The binder in this run covers an exposed strand of its target, a polyketide cyclase from Rhodobacterales, along with the loops on either side. The binder is a nanobody, and its CDR3 loop lies along that strand. Every structure and binding outcome here is a prediction from modelled complexes, with nothing measured.

Target: MHTPFDPHRPMRSWVATLDQLSLSDEAGDAEVTATLPPVFRRMYPEFRRHHVVSPEGQSFDSFRGYIRGLDATLPTMDDLETAPELCRWSLVRRPASAYCQLTGYVTGHPQLDWGSPVVTSTVFRIGPGLQWARTWSRFYRLTEYDPTILERMHATGVISRDAQMVQID

Starting nanobody: QVQLVETGGGLVQAGGSLRLSCATSGFTFSEKDMGWYRQAPGKERELVASITTGGSTNYADSVKGRFTISRDNAKNTISLEMNSLKPDDTAVYYCNIFDHDVIQLGNWGQGTQVTVSS

Modelled complex:
């Protein structure tokens, strides 16, 4: 039985799939990558570059725990106070994609501090009341939801033409 | 106002070399990770190389070992040294701020054309 799609937890079914997998403690990065669902294959090398993993070869279990945390962990007050803000935003997905992204205008971003139009990495969670989101890399504070922004983002070339709005309440 | 100005492109034969430069202004350059991107006709723009504020670099597999990214915080510039150029490297090259979480950026310069003849 498939987990129904929940736009507040777009990766929930994939996280559940990941939890069902087993790998040897001795599995190397190539074997881990080959076993992972395609949606996670690009994320695993990034995880490995940035996270300390036990010398006993627990890379897969560590990655699984990290992904579970992106889906499950609520932001602290400090997380939200330091998070960049994304305004005039929408949740989007390309038809062939197994994941969703956010588009909008960002401020207070550690790398982008002039209100850039952006498309984020994979969205794991959007909080109640549409107040925040968790992507692969960070929390965002969300402000003005704008389901019409996608037309502007298409027209300006910020986002792929086949990206479609994902409805969220 | 943010400005990104790419220079150094041109026509070069396969196996040749070019050095691209990017002059930036309107932001605190030393605090930003930076990247070089390229876009061939009919293709999406892709990251070619990135360099962090601490000087750590990463490269696309297609250019690794042939391209070198560098930065000069005193001059607010980044550069891309391109060696052993191939026809497949033909594209417009752009610089911009790099961030792991942001897939698409909306503020681009004019770019500089690199054409590699066979």
């Amino acid at each position: 039985m498939h987990t129904p799609f929940d736009p507040h937890r777009p990766m929930r079914s994939w996280v559940a799939t990941l939890d069902q997998l087993s790998l040897s403690d001795e599995a190397g990065d190539a074997e881990v990558t080959a076993t992972l669902p395609p949606v996670f294959r690009r994320m695993y090398p990034e995880f490995r570059r940035h996270h300390v993993v036990s010398p006993e070869g627990q890379s897969f279990d560590s990655f699984r725990g990290y992904i579970r945390g992106l889906d499950a962990t609520l932001p602290t007050m400090d997380d939200l106070e330091t998070a960049p803000e994304l305004c005039r935003w929408s949740l989007v997905r390309r038809p062939a994609s197994a994941y969703c992204q956010l588009t909008g205008y960002v401020t207070g971003h550690p790398q982008l501090d002039w209100g850039s139009p952006v498309v984020t990495s994979t969205v794991f969670r959007i909080g109640p009341g549409l107040q925040w989101a968790r992507t692969w890399s960070r929390f965002y504070r969300l402000t003005e939801y704008d389901p019409t922004i996608l037309e502007r983002m298409h027209a300006t070339g910020v986002i792929s033409r086949d990206a479609q709005m994902v409805q969220i309440d | 106002q943010v400005q990104l100005v790419e220079t150094g492109g041109g026509l070069v034969q396969a196996g040749g070399s070019l050095r691209l430069s990017c002059a930036t202004s309107g932001f605190t350059f030393s605090e930003k990770d930076m990247g070089w991107y390229r876009q061939a006709p009919g293709k999406e723009r892709e990251l070619v190389a990135s360099i962090t504020t601490g000087g750590s670099t990463n490269y696309a597999d297609s250019v690794k070992g042939r391209f070198t990214i560098s930065r000069d915080n005193a001059k607010n510039t980044i550069s891309l040294e391109m060696n052993s150029l191939k026809p497949d490297d033909t594209a417009v090259y752009y610089c911009n701020i790099f961030d792991h979480d942001v897939i698409q950026l909306g503020n681009w310069g004019q770019g500089t054309q690199v054409t590699v003849s066979s």

Residues are numbered sequentially along each chain, without an antibody scheme. Every change is made to the nanobody, and each trial is compared with the running best, initially the starting design.

## Trial 1: CDR1 and early CDR3

Quick check on D33P/F98V/D99R: predicted gain, loss, or wash? A large loss, with no reliable pose. The binder's D33 has a backbone hydrogen bond to target Q111, which proline may disturb, while F98 only grazes Q111. D99 bonds to target H109 and forms a salt bridge with R138, so arginine there would plausibly trade attraction for repulsion.

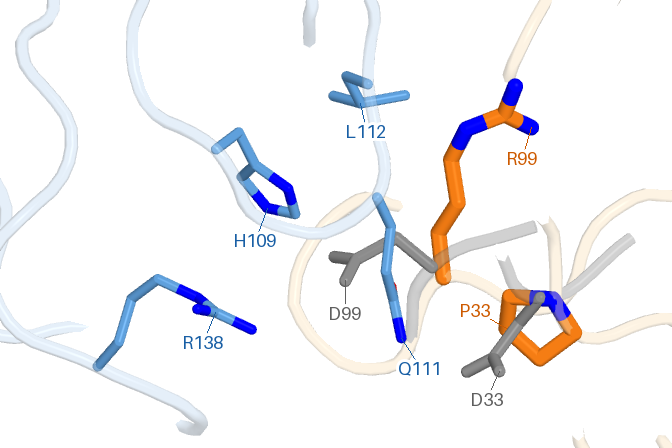
D99R and D33P near target H109, Q111, L112 and R138, with old side chains in gray, new ones in orange and target residues in blue. The close-ups each come from a single predicted structure, whose polar contacts are dashed; the text counts only contacts that most of the models share.

## Trial 2: Along the strand

Would I103E/Q104N/G106N count as affinity maturation in the model? No, it erodes predicted affinity, and the pose becomes uncertain. The original residues pair backbone to backbone with the target: I103 and Q104 with V119, and G106 with P117. Side chains can still upset such pairing, and these three are generally less at home in a strand than isoleucine or glutamine.

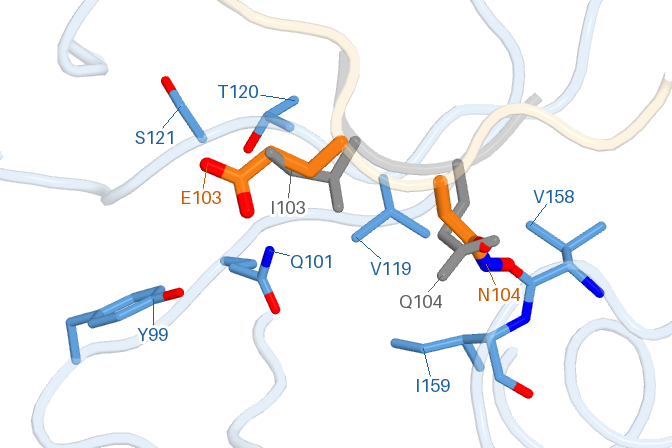
I103E and Q104N near target V119, T120, S121 and V158.

## Trial 3: Positions 31 and 100

If the running best acquires E31I/H100P, which way is binding expected to move? Probably nowhere. Binder position 31 only brushes target P110 and Q111, before and after. Proline gives up H100's hydrogen bond to target E46, and I97 and D99 lose some packing, while I103 picks up target T120. The E46 bond looks dispensable, but the changes are not kept.

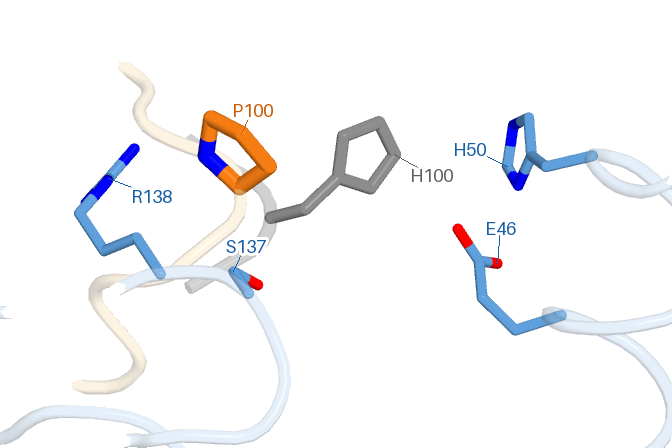
H100P with target E46, H50, S137 and R138.

## Trial 4: Three nonpolar residues

How does F27D/I97L/V102E affect the computed favourability of binding? It drops steeply, and no convincing complex forms. The binder's F27 rests on target W114, I97 on Q111, L112 and W114, and V102 on H109, L112 and V118. Putting carboxylates against this largely nonpolar surface probably costs them their water with little in return.

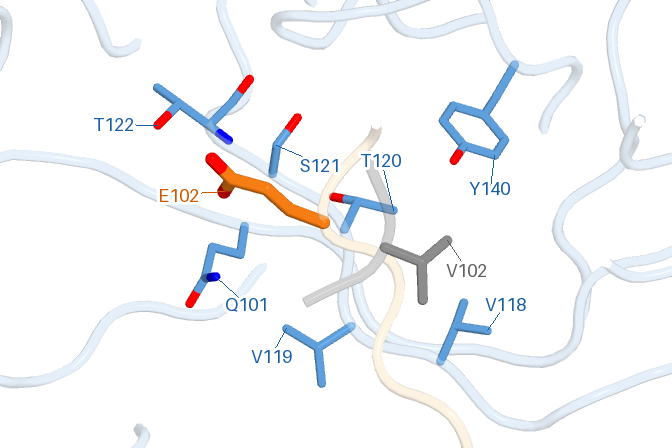
V102E, laid onto the earlier design's pose, near target V118, V119, T120 and Y140.

## Trial 5: Two isoleucines

Does I97D/I103L make this a weaker binder in the prediction? Yes, much weaker, with no dependable pose. Aspartate puts a charge where the binder's I97 meets target L112 and W114, which seems the likelier problem. Leucine is a milder substitute for I103, beside target V119 and S121, but its share cannot be separated.

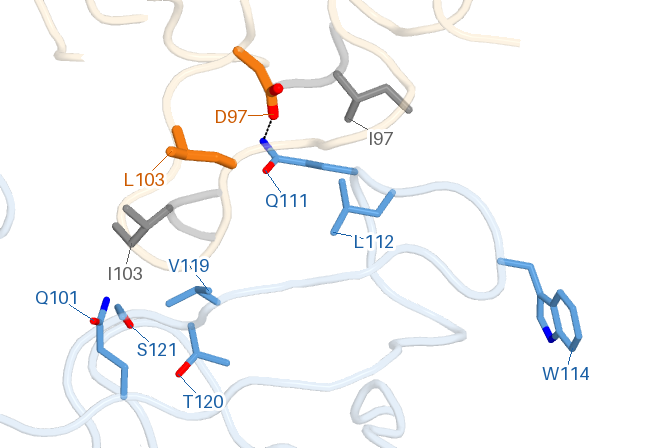
I103L and I97D with target Q111, L112, W114, V119 and S121.

## Trial 6: Two polar residues

Is D33L/N107V a predicted gain, loss, or wash? A loss, and the model cannot place the binder with confidence. Valine cannot make the side-chain hydrogen bonds open to N107, which bonds to target S116. D33 bonds to target Q111 through its backbone, which leucine could in principle still do.

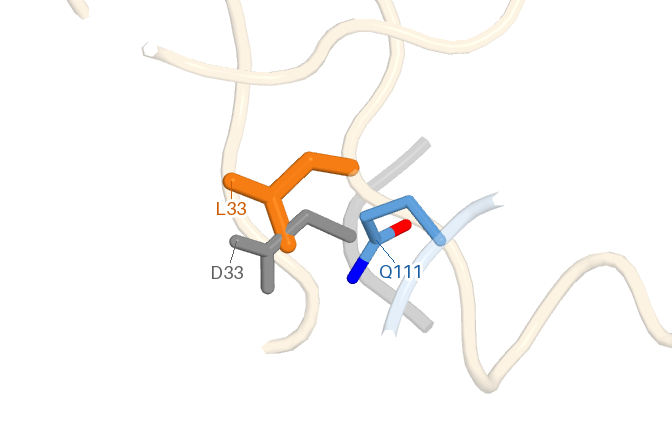
D33L beside target Q111.

## Trial 7: Positions 33, 100 and 104

Is D33N/H100K/Q104S expected to mature affinity? Yes, and it becomes the running best. The binder's S104 keeps the pairing with target V119 and adds a hydrogen bond to the backbone of V158. K100 leaves target E46 to lie against S137, while N33 loosens its hold on Q111.

Elsewhere, binder N96 gains contact with target W114 and I103 with T120, and D99 trades H109 for L112. The new serine bond may help, but all three changes go forward with the credit undivided.

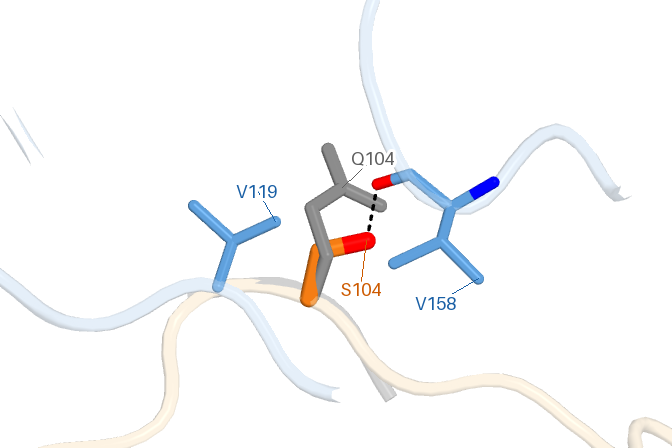
Q104S with target V119 and V158.

## Trial 8: Positions 27 and 107

Where would F27S/N107I take predicted binding? Sharply downward, leaving no trustworthy pose. The binder's F27 and N107 both lean on target W114, and N107 also touches S116. Serine removes an aromatic ring and isoleucine replaces a polar amide with a branched hydrocarbon, so either could unsettle this edge of the interface.

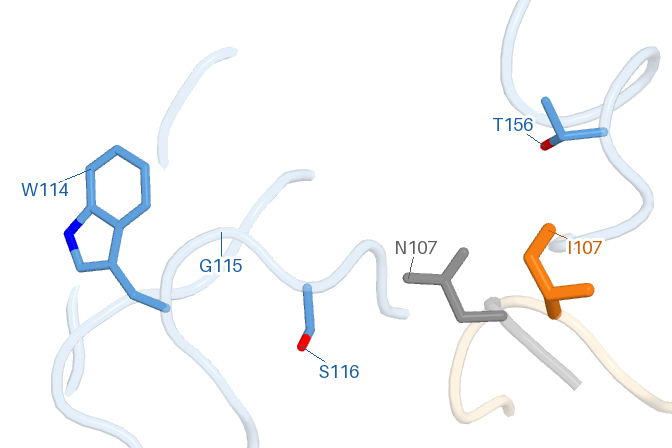
N107I near target W114, G115, S116 and T156.

## Trial 9: Two reversions and a ring

What does N33D/K100H/L105F do to the modelled favourability of binding? It goes down. The reversions restore the binder's bonds to target Q111 and E46, and F105 reaches target L112, where leucine had only glancing contacts nearby. Meanwhile, binder N96 loses W114, D99 loses L112 and N107 loses S116. Recovering hydrogen bonds evidently does not guarantee a better prediction.

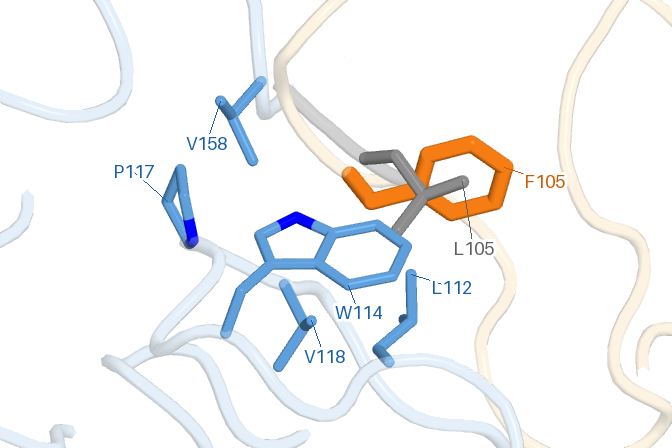
L105F with target L112, W114, P117, V118 and V158.

## Trial 10: Positions 102 and 104

Does V102F/S104L weaken predicted binding? No, it strengthens it greatly, and this is the new running best. The binder's V102 rests only on target V118, whereas F102 reaches V106, H109, L112 and V118. L104 gives up serine's bonds to V119 and V158 and settles against L112. Together they probably bury this nonpolar patch more fully.

The pose also shifts. Binder L105 now pairs with target P117, the backbones of E31 and N33 bond to Q111, and framework E44 meets R94. N96 and I97 let go of target W114, and K32 loses its bond to P110.

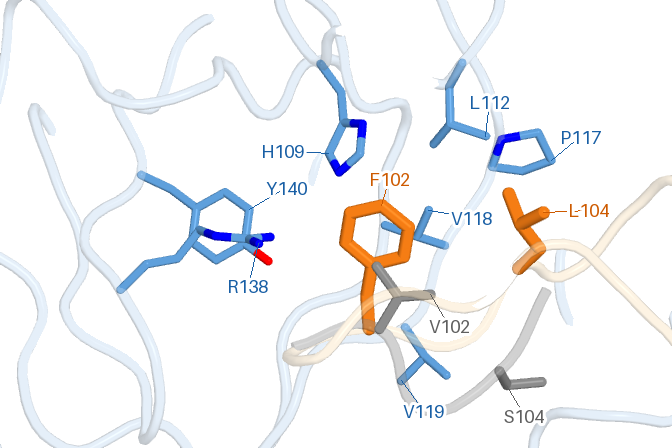
V102F and S104L with target H109, L112, V118 and V119.

## Trial 11: Positions 101 and 105

Gain, loss, or wash for D101Q/L105Y in the model? A heavy loss, with the pose unresolved. The binder's D101 is hydrogen bonded to target S121, T135, S137 and Y140, an arrangement that a longer, neutral glutamine is unlikely to match. Tyrosine also adds bulk and a hydroxyl where L105 nestles among target P117, V118, V119, M153, T156 and V158.

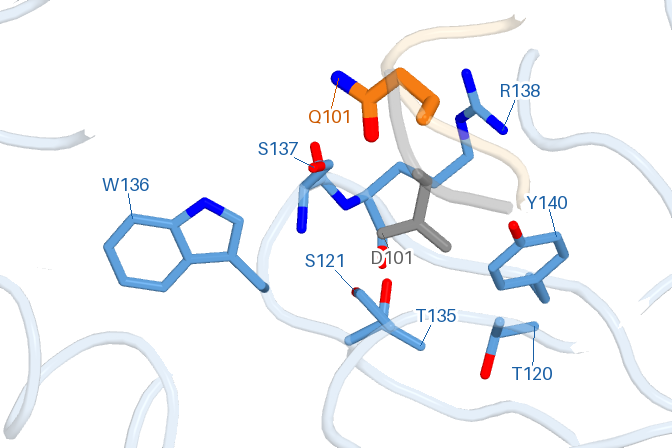
D101Q, laid onto the earlier design's pose, with target S121, T135, S137 and Y140.

## Trial 12: Two aromatics

Would N58Y/I103W mature the computed affinity? No, it erodes it badly, and no credible pose emerges. N58, in the binder's CDR2, hardly reaches target E46 and R49. I103 both pairs with and rests on target V119, so tryptophan may crowd the paired strands, though the tyrosine could contribute too.

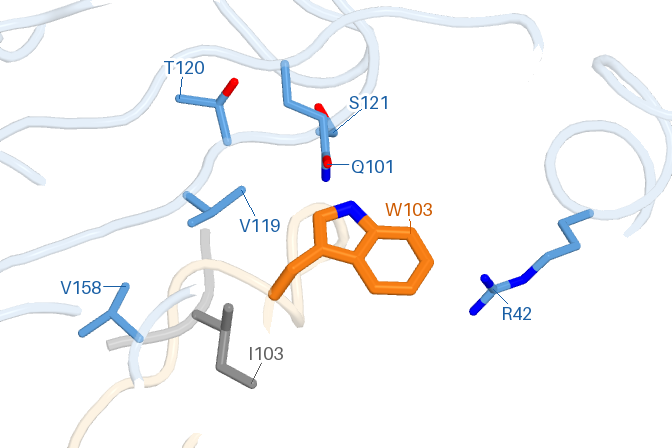
I103W near target R42, V119, T120, S121 and V158.

## Trial 13: Positions 33 and 97

Should the running best take on N33Y/I97R, how would predicted binding move? Far downward, without a settled pose. The binder's N33 sits against target Q111 and I97 against L112. Both replacements are larger, and arginine brings a charge to a nonpolar contact, echoing the concern with I97D.

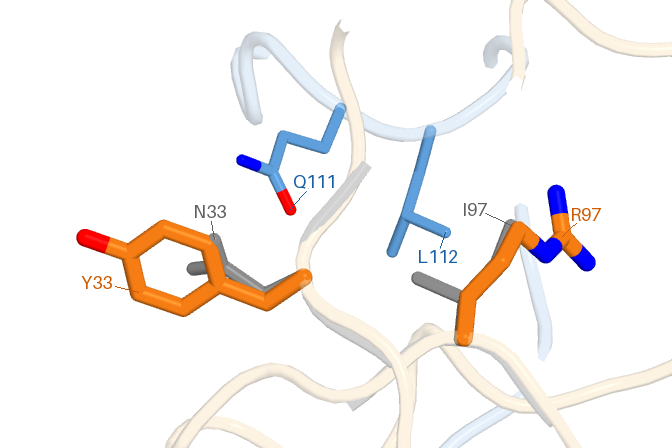
N33Y and I97R, laid onto the earlier design's pose, beside target Q111 and L112.

## Trial 14: Methionine and phenylalanine

How does the predicted favourability of binding respond to D101M/L105F? It falls a long way, and the placement is again unreliable. Methionine cannot reproduce the carboxylate bonds that the binder's D101 makes among target S121, T135, S137 and Y140. As in trial 11, however, a ring arrives at binder position 105 too, so D101 cannot take all the blame.

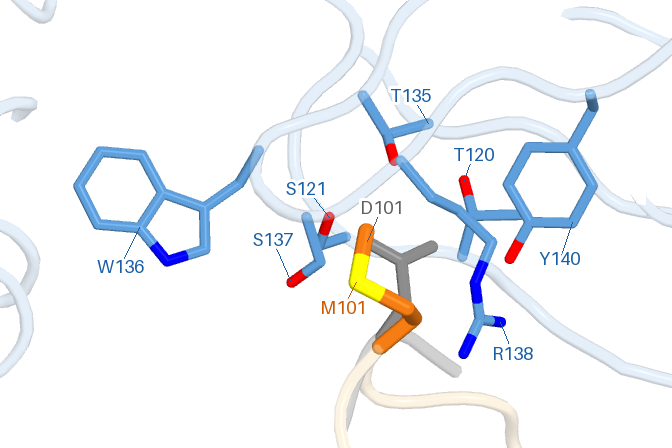
D101M, laid onto the earlier design's pose, with target S121, T135, S137 and Y140.

## Trial 15: Positions 33 and 105

Is N33L/L105F predicted to make a weaker binder? Yes, a far weaker one. Yet the binder's L33 keeps the backbone bond and packing with target Q111, and F105 keeps all of leucine's partners while adding target I159. The contacts do not explain this result.

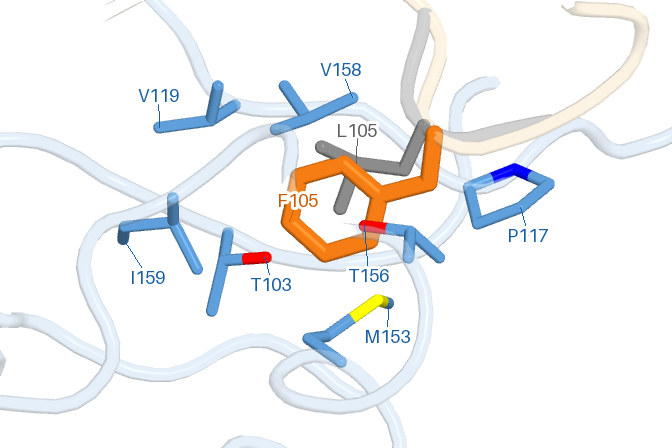
L105F with target P117, V119, M153, T156, V158 and I159.

## Trial 16: An amide and a hydroxyl

Does D99N/F102Y come out as a predicted gain, loss, or wash? A large loss, with no firm pose. Asparagine removes the charge behind the binder's salt bridge from D99 to target R138. Tyrosine adds a hydroxyl to the ring lodged among target V106, H109, L112 and V118, where it may find neither room nor a partner.

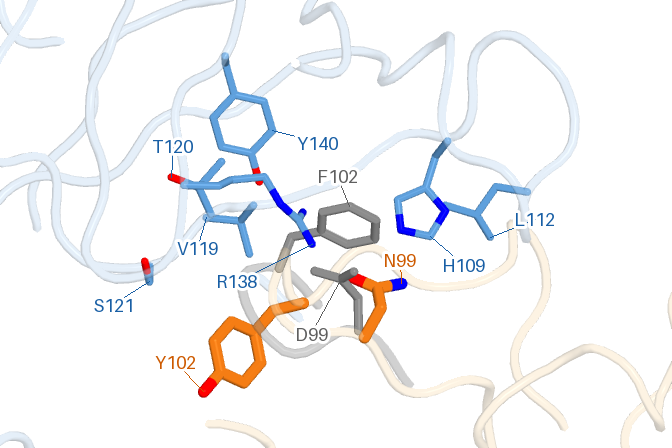
F102Y and D99N, laid onto the earlier design's pose, near target H109, L112 and R138.

## Trial 17: Positions 33, 102 and 104

Would the model call N33D/F102V/L104R affinity-maturing? No, predicted affinity declines. The binder's D33 holds target Q111 much as asparagine does. V102 touches target V118 and T120 but no longer V106, H109 or L112, and R104 merely skims L112. This fits the idea that covering the patch matters, though it does not separate positions 102 and 104.

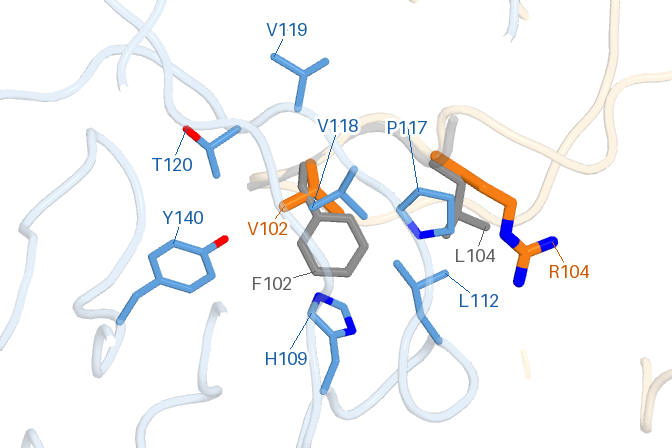
F102V and L104R with target H109, L112, V118 and T120.

## What this target wants

The best design overall comes from trial 10 and carries D33N/H100K/V102F/Q104L relative to the start. Its modelled interface is confident, and its predicted binding is far better than the starting design's.

Final nanobody: QVQLVETGGGLVQAGGSLRLSCATSGFTFSEKNMGWYRQAPGKERELVASITTGGSTNYADSVKGRFTISRDNAKNTISLEMNSLKPDDTAVYYCNIFDKDFILLGNWGQGTQVTVSS

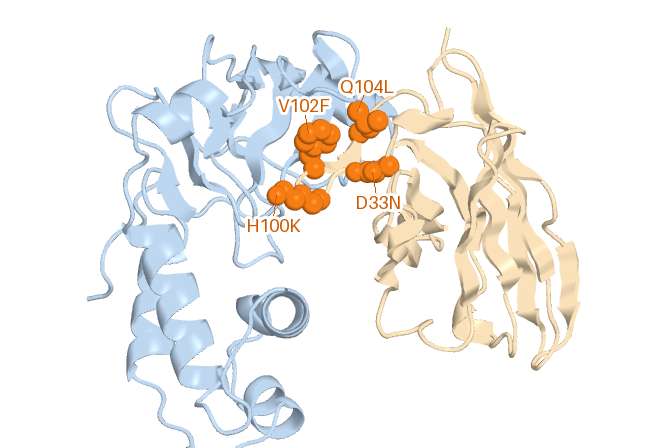
The final complex, with the target in pale blue, the binder in pale orange and side chains that differ from the start as orange spheres.

The predictions favor a CDR3 that pairs with the target's exposed strand, through binder I103 to V119 and L105 to P117. They favor nonpolar side chains around target L112: phenylalanine at binder position 102, leucine at 104 and isoleucine at 97. Leucine also suits position 105, against target M153, T156 and V158.

On the polar side, they favor aspartate at binder position 101, among target S121, T135, S137 and Y140, and at 99, facing H109 and R138. CDR1 holds target Q111 largely through its backbone, with a small polar residue at 33, while position 100 appears more tolerant. Framework E44 and D61 add salt bridges to target R94 and R49, though neither was varied.

Since every trial combines changes, the cautions are inferences. The predictions argue against charges at binder positions 97 and 102 to 104, aromatic rings at 103 or 105, a hydroxyl on the ring at 102, bulky residues at 33, and giving up either CDR3 aspartate.